The site on this gas vesicle protein from Bacillales poses a mixed chemical problem. It presents a strand edge whose backbone needs hydrogen-bond partners, with hydrophobic and charged side chains close together along it. A binder has to cover the greasy parts without stranding the charges away from water.

Target sequence: MFNEVLNDLITHNIQVATDTTLVEGLLVKSQSGLIEIVETITGYENQTRLVIIPIVSINFVRVEA

Starting minibinder, 90 residues: GNVSAEGFYRKGRLILTIRYDDDPENVSKFIIRIKEGGRFSFTYYNKYLKKNVREEIELKKISDNEYKAILRIFIDGKEQTFVFEEEEQD

This is the structural model for those sequences.
Amino acid sequence: MFNEVLNDLITHNIQVATDTTLVEGLLVKSQSGLIEIVETITGYENQTRLVIIPIVSINFVRVEA
Amino acid sequence: GNVSAEGFYRKGRLILTIRYDDDPENVSKFIIRIKEGGRFSFTYYNKYLKKNVREEIELKKISDNEYKAILRIFIDGKEQTFVFEEEEQD
Repeated sequence: MFNEVLNDLITHNIQVATDTTLVEGLLVKSQSGLIEIVETITGYENQTRLVIIPIVSINFVRVEA
Repeated sequence: GNVSAEGFYRKGRLILTIRYDDDPENVSKFIIRIKEGGRFSFTYYNKYLKKNVREEIELKKISDNEYKAILRIFIDGKEQTFVFEEEEQD
């Protein structure tokens, strides 16, 4: 199942693409038709943010080994 | 240096593992949505090849209840083509 593949990627750094965005970060949750990614914002203050993406909007998910 | 691809198509997604002959430690896993209309194209930078790679995914209908996914990978204008059968649930 597709959800099982995404579930197996929890705790991995992944790249997720939709029609409008490319998000890279740590996959922390996959349920209820959504995924949640902690994106690290590299800059002066080293901040993170939570990005929530509907699974139906995802064009691809990439994981590098 | 060529690529190899293994995978399957299920419920509108292609589950794909790509390896590179010149760097077998570089394993890329993709979950690729095949949209209505049966075609999706994307480009990404491959850090080991140090170049952009374009991929094209097509869902081709074989019969009323059977589809296969076709992955075309373009590196330096050279095409490699891979075909993946649908995993039927019923």

Every structure and outcome here is computed rather than measured, with effects on binding inferred from how the modelled interfaces score.

At the start, binder strand 3 pairs with the target backbone at Asn59, Val61, Val63 and Ala65. The binder's Phe30 and Ile32 lie against target Phe60, while its Ile31 faces the target's N-terminal helix. Each candidate modifies the working design, meaning the best one so far.

## Candidate 1: I32Q

I32Q scores below the starting design and is dropped. Binder Ile32 rests on the ring of target Phe60, and a polar amide is probably a poorer partner for that surface. The variant cannot be placed reliably, so the glutamine's contacts are unknown.

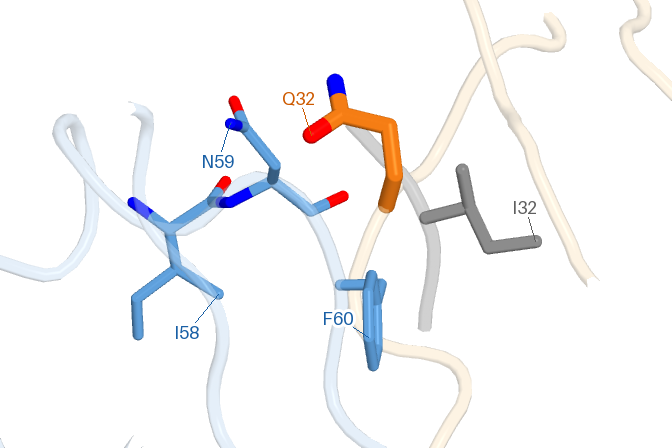
I32Q laid onto the earlier pose, with the old side chain gray, the new one orange, and target Ile58, Asn59 and Phe60 blue. Each close-up shows one of several predicted models, with close polar atoms joined by dashes; a bond that most other predictions lack is treated as absent in the text.

## Candidate 2: F30Y, K35E

With F30Y and K35E, the predicted effect is neutral, and neither is kept. Binder Tyr30 covers target Phe60 and Arg62 as phenylalanine did. Glutamate at loop position 35 gives up the lysine's salt bridge to target Asp19 and hydrogen bond to Asn59. Binder Arg33 gains hydrogen bonds to the target backbone, which may compensate.

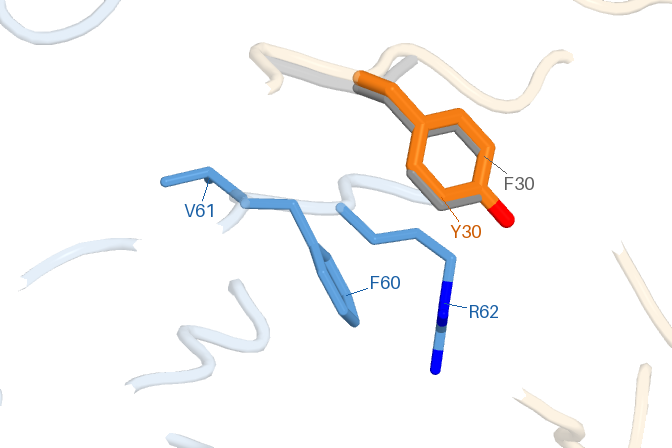
F30Y beside target Phe60, Val61 and Arg62.

## Candidate 3: F30R, F42E, K47L

Combining F30R, F42E and K47L gives a predicted loss, so the starting design stays. Two binder rings that touched target Phe60 become charged, and leucine cannot reproduce the lysine's salt bridge to target Glu64. Any of these could hurt, but there is no dependable pose to inspect.

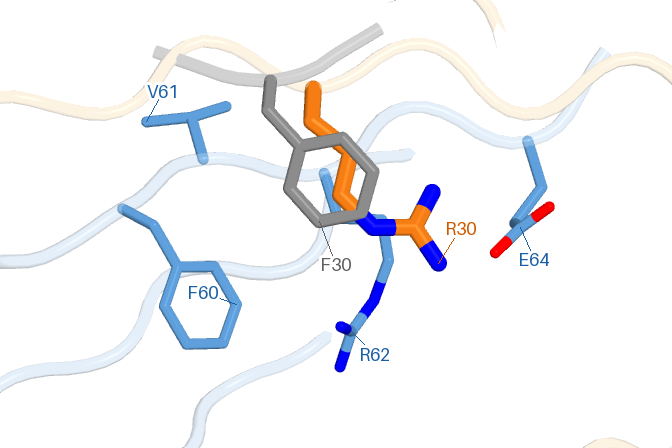
F30R with target Phe60, Val61, Arg62 and Glu64.

## Candidate 4: G7A

G7A brings a large predicted gain and becomes the working design. Neither residue at this strand 1 position makes steady contact with the target, yet the pose shifts. Binder Arg33 trades its hydrogen bond to the backbone of target Val56 for bonds to those of Ile55 and Ile58, and binder Arg10 leaves target Met1. Alanine is less flexible than glycine and may steady the sheet, though that is only an inference.

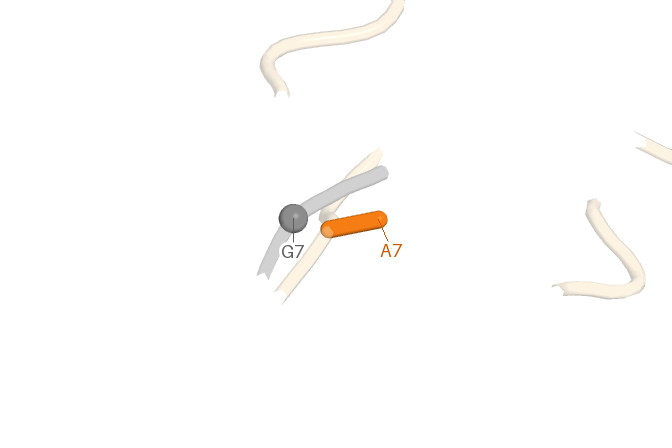
G7A with the old binder laid onto the new pose and no target residue near enough to draw.

## Candidate 5: K29I, F30D, F42W

The predicted effect of K29I, F30D and F42W is strongly negative, and they are discarded. No trustworthy pose emerges. Aspartate replaces the ring beside target Phe60 with a charge, while tryptophan may crowd the spot where binder Phe42 now meets target Gln15, Leu22 and Arg62. Their effects cannot be separated from that of isoleucine in the pairing strand.

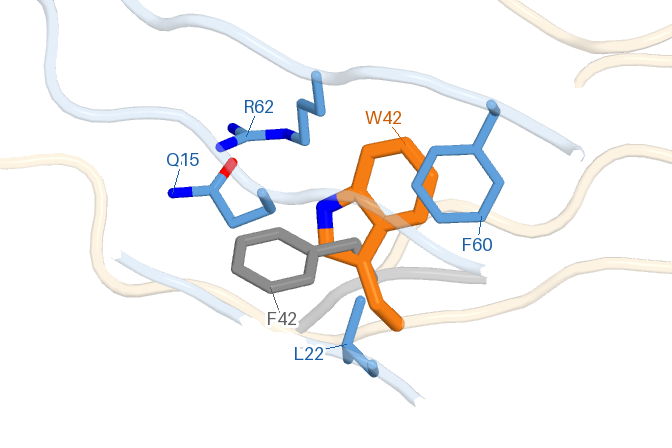
F42W laid onto the earlier pose, near target Gln15, Leu22, Phe60 and Arg62.

## Candidate 6: R13V, K29D, F42Q

Together, R13V, K29D and F42Q score below the working design and are left behind. Binder Val13 still touches target Met1 and Phe2, and binder Asp29 retains the backbone bond to target Val63. Glutamine at 42 hydrogen-bonds to target Gln15 but no longer covers Leu22, and binder Lys35 loses its salt bridge. The new polar contact may not repay the lost nonpolar cover.

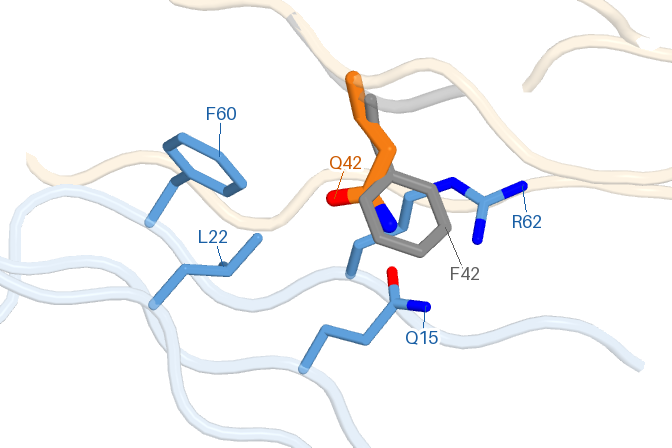
F42Q among target Gln15, Leu22, Phe60 and Arg62.

## Candidate 7: F30Y

On its own, F30Y produces a large predicted loss and is not adopted. Binder Phe30 lay against target Phe60 and Arg62, and adding a hydroxyl leaves the complex without a reliable pose. The contacts do not explain this, since tyrosine fitted there in candidate 2.

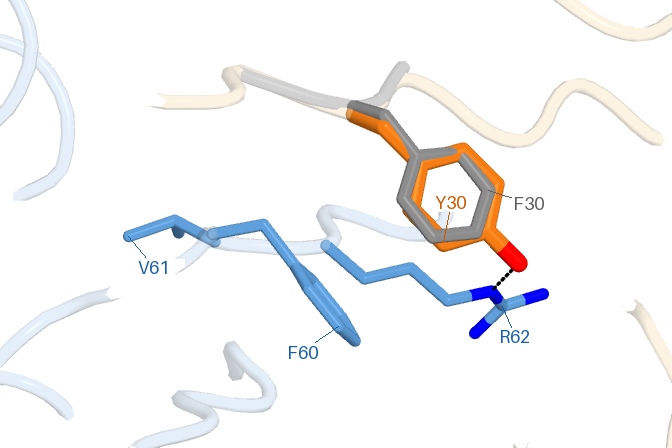
F30Y next to target Phe60, Val61 and Arg62.

## Candidate 8: E55D

E55D scores far below the working design, so glutamate stays. From strand 5, binder Glu55 forms a salt bridge with target Arg62. Aspartate has the same charge but is one methylene shorter, which suggests that reach matters. The variant's placement is too uncertain to confirm it.

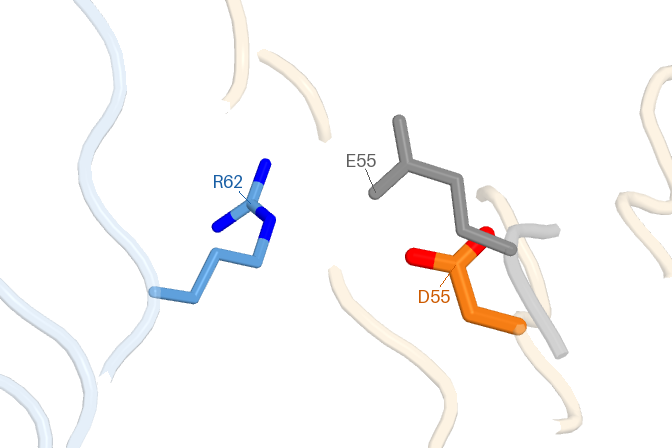
E55D and target Arg62.

## Candidate 9: R13Y, F30Y, Y44R

For R13Y, F30Y and Y44R the predicted effect is positive, and all three carry forward. On strand 2, binder Tyr13 keeps target Met1 and Phe2 and also reaches Val5. Binder Tyr30 stays on target Phe60 and Arg62. Arginine at 44, on strand 4, exchanges ring packing for a salt bridge with target Glu64, although it sits near the like charge of Arg62. Wider helix coverage and the new ion pair are both plausible contributors, but neither is isolated.

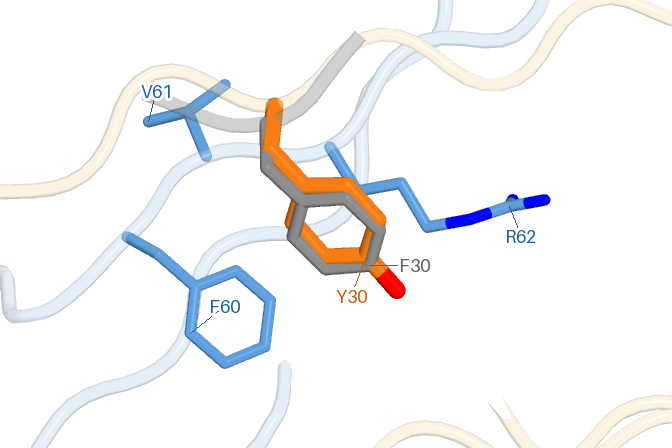
F30Y shown with target Phe60, Val61 and Arg62.

## Candidate 10: E25Q

E25Q scores about level with the working design and is not kept. This binder loop residue only grazes target Ala65 as either acid or amide, so its charge seems to matter little.

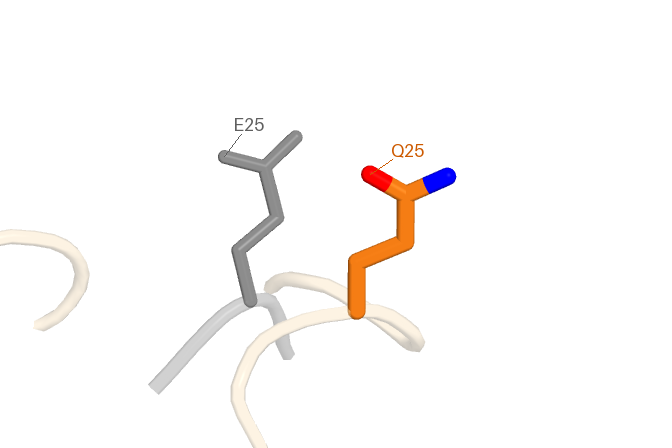
E25Q, with no target residue close enough to show.

## Candidate 11: Y30E, I31V

A large predicted loss follows Y30E and I31V, and both are dropped. Binder Glu30 touches target Arg62 but abandons Phe60, as does binder Phe40. Valine at 31 preserves the backbone bond to target Val61 but falls short of Leu9. Hydrophobic contact thins on both faces of the paired strand, which probably accounts for the result.

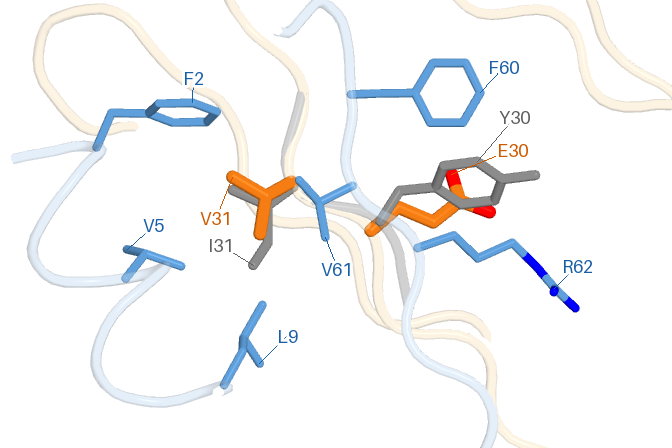
I31V and Y30E with target Phe2, Val5, Leu9, Phe60, Val61 and Arg62.

## Candidate 12: R33V, K35E, F40A

The set R33V, K35E and F40A scores far below the working design, which stands. Binder Val33 still pairs with target Asn59, but its side chain cannot hydrogen-bond to the backbone of Ile55 and Ile58. Binder Glu35 and Ala40 lose steady target contact altogether. Since K35E was tolerated in candidate 2, the missing arginine and ring are the likelier causes.

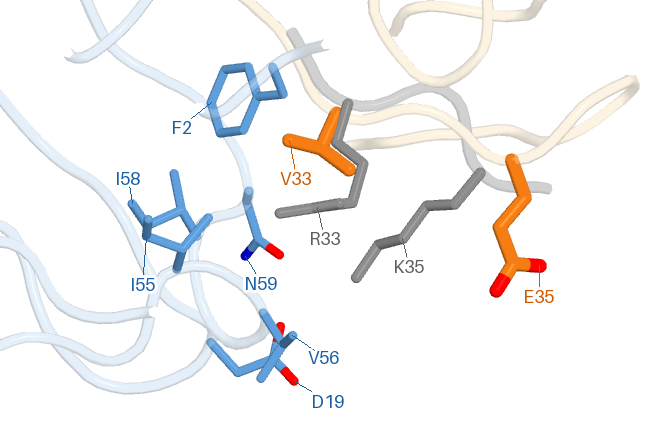
R33V and K35E with target Phe2, Asp19, Ile55, Val56, Ile58 and Asn59.

## Candidate 13: E25L, K29V

E25L with K29V has a negative predicted effect, and the pair is set aside. Binder Leu25 makes no steady contact, while valine at 29 keeps the backbone bond to target Val63 but loses the lysine's packing there. Farther off, binder Phe42 shifts onto target Phe60, and binder Glu55 loses its salt bridge to target Arg62. These indirect changes may contribute.

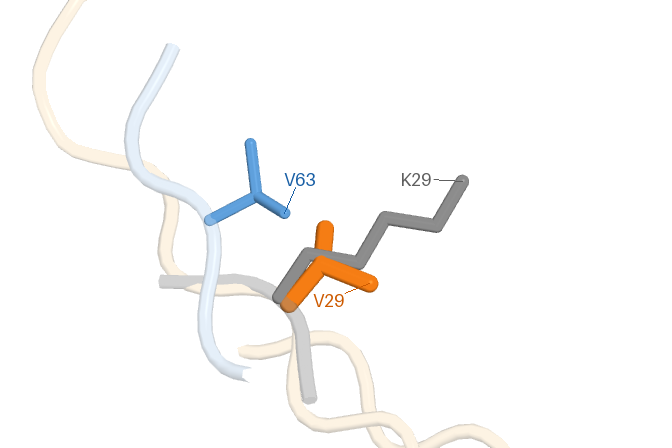
K29V opposite target Val63.

## Candidate 14: E25A

E25A yields no clear predicted gain or loss, leaving the working design as it is. Alanine brushes target Ala65 just as glutamate does, again suggesting that this side chain adds little.

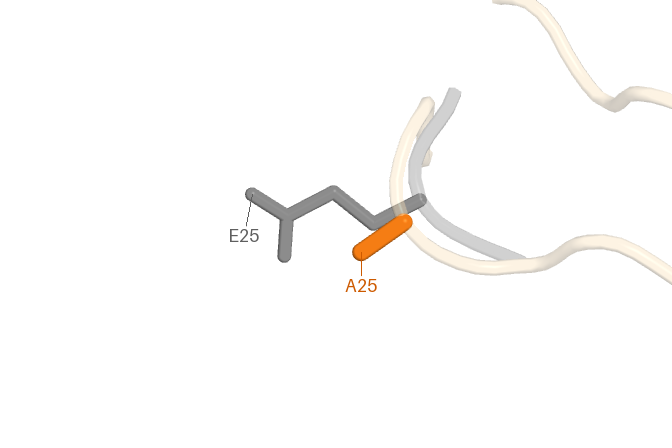
E25A, with no target residue within drawing distance.

## Candidate 15: K29I, Y30F

The predicted effect of K29I and Y30F is about neutral, so lysine and tyrosine remain. Binder Ile29 holds the backbone bond to target Val63 without the packing, and binder Phe30 covers target Phe60 and Arg62. The hydroxyl at 30 appears dispensable here, and lost packing at 29 looks insufficient by itself to explain candidate 13.

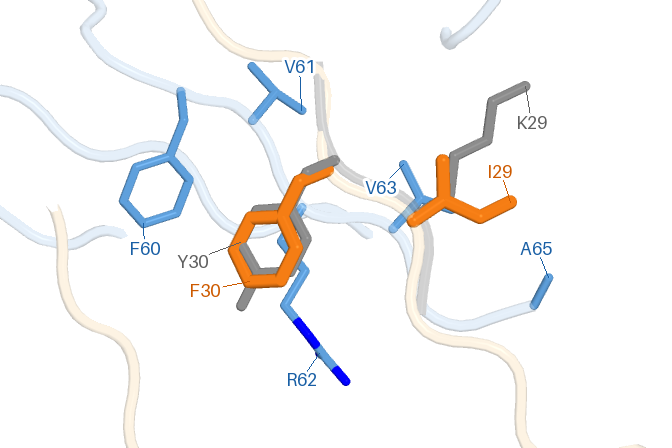
Y30F and K29I along target Phe60, Val61, Arg62, Val63 and Ala65.

## Candidate 16: V27Y, F40Y

V27Y plus F40Y scores above the working design and replaces it. Binder Tyr27 keeps the backbone bond to target Ala65 and now also lies against that residue. Binder Tyr40 meets target Asn59 and Phe60 as phenylalanine did. Extra cover at the end of the strand pair is the visible change, though either mutation could be responsible.

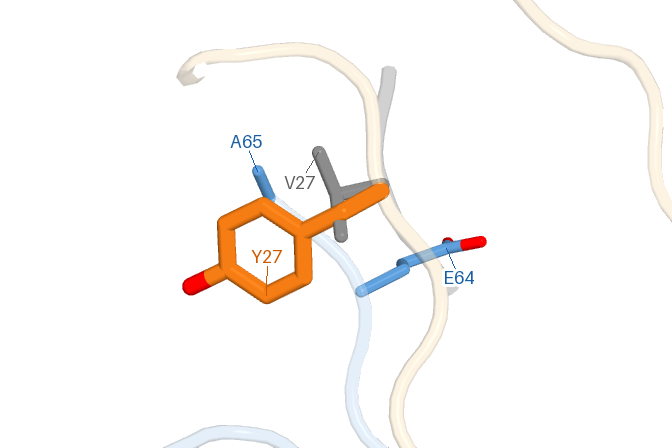
V27Y beside target Glu64 and Ala65.

## Candidate 17: K29M, I32T, R44Q

K29M, I32T and R44Q amount to a predicted loss and are not retained. Methionine at 29 reproduces the lysine's contacts, and binder Thr32 still touches target Phe60 while adding a hydrogen bond to the Asn59 backbone. Glutamine at 44 rests on target Arg62 but forfeits the salt bridges that arginine now makes with Glu24 and Glu64. Those ion pairs may outweigh the relief from like-charge repulsion, though threonine's smaller nonpolar surface could also cost something.

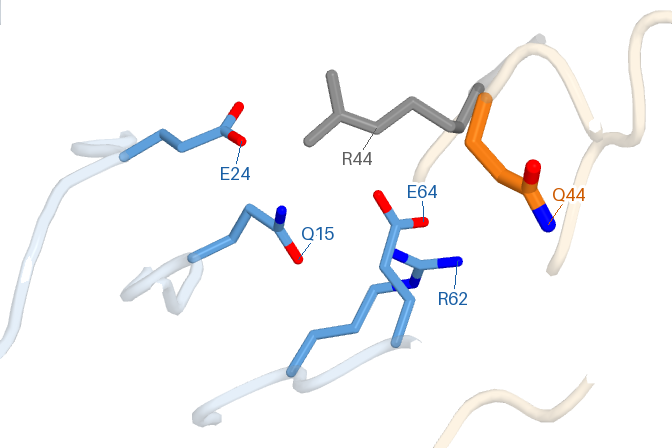
R44Q among target Gln15, Glu24, Arg62 and Glu64.

## What the predictions favor

The best design overall is candidate 16, which carries G7A, R13Y, V27Y, F30Y, F40Y and Y44R. It scores far above the start and has a confidently predicted interface.

Final sequence: GNVSAEAFYRKGYLILTIRYDDDPENYSKYIIRIKEGGRYSFTRYNKYLKKNVREEIELKKISDNEYKAILRIFIDGKEQTFVFEEEEQD

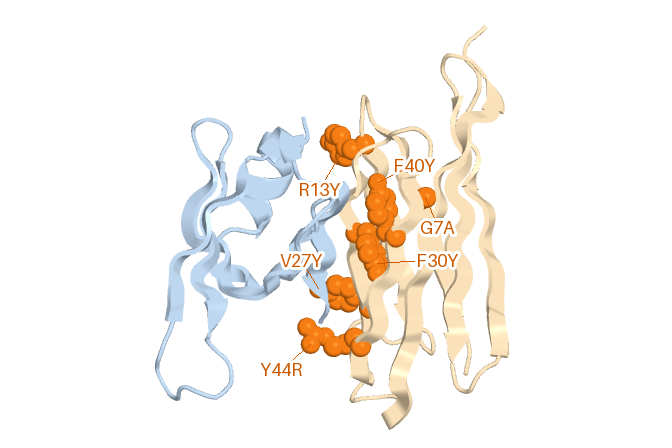
The whole final complex, with the target pale blue, the binder pale orange and side chains that differ from the start as orange spheres.

The predictions favor a binder strand whose positions 27, 29, 31 and 33 pair with the target's edge, and alanine over glycine at binder position 7, away from the contact surface. Target Phe60 is best served by rings at binder positions 30 and 40 with isoleucine at 32. The binder's Tyr13 and Ile31 cover the target's N-terminal helix, its Phe42 reaches target Leu22, and its Tyr27 covers target Ala65.

Around this core, the models prefer long charged side chains: binder Arg33 for the target backbone at Ile55 and Ile58, binder Arg44 for target Glu24 and Glu64, and binder Glu55 for target Arg62. Binder position 25 accepts glutamine or alanine with little change.

The predictions argue against shortening binder Glu55, making position 32 polar, or replacing the rings at 30, 40 and 42 with small or charged groups, although the evidence on those rings comes from combined mutations. Tyrosine versus phenylalanine at 30 varies with context, so that choice needs rechecking whenever the rest of the binder changes.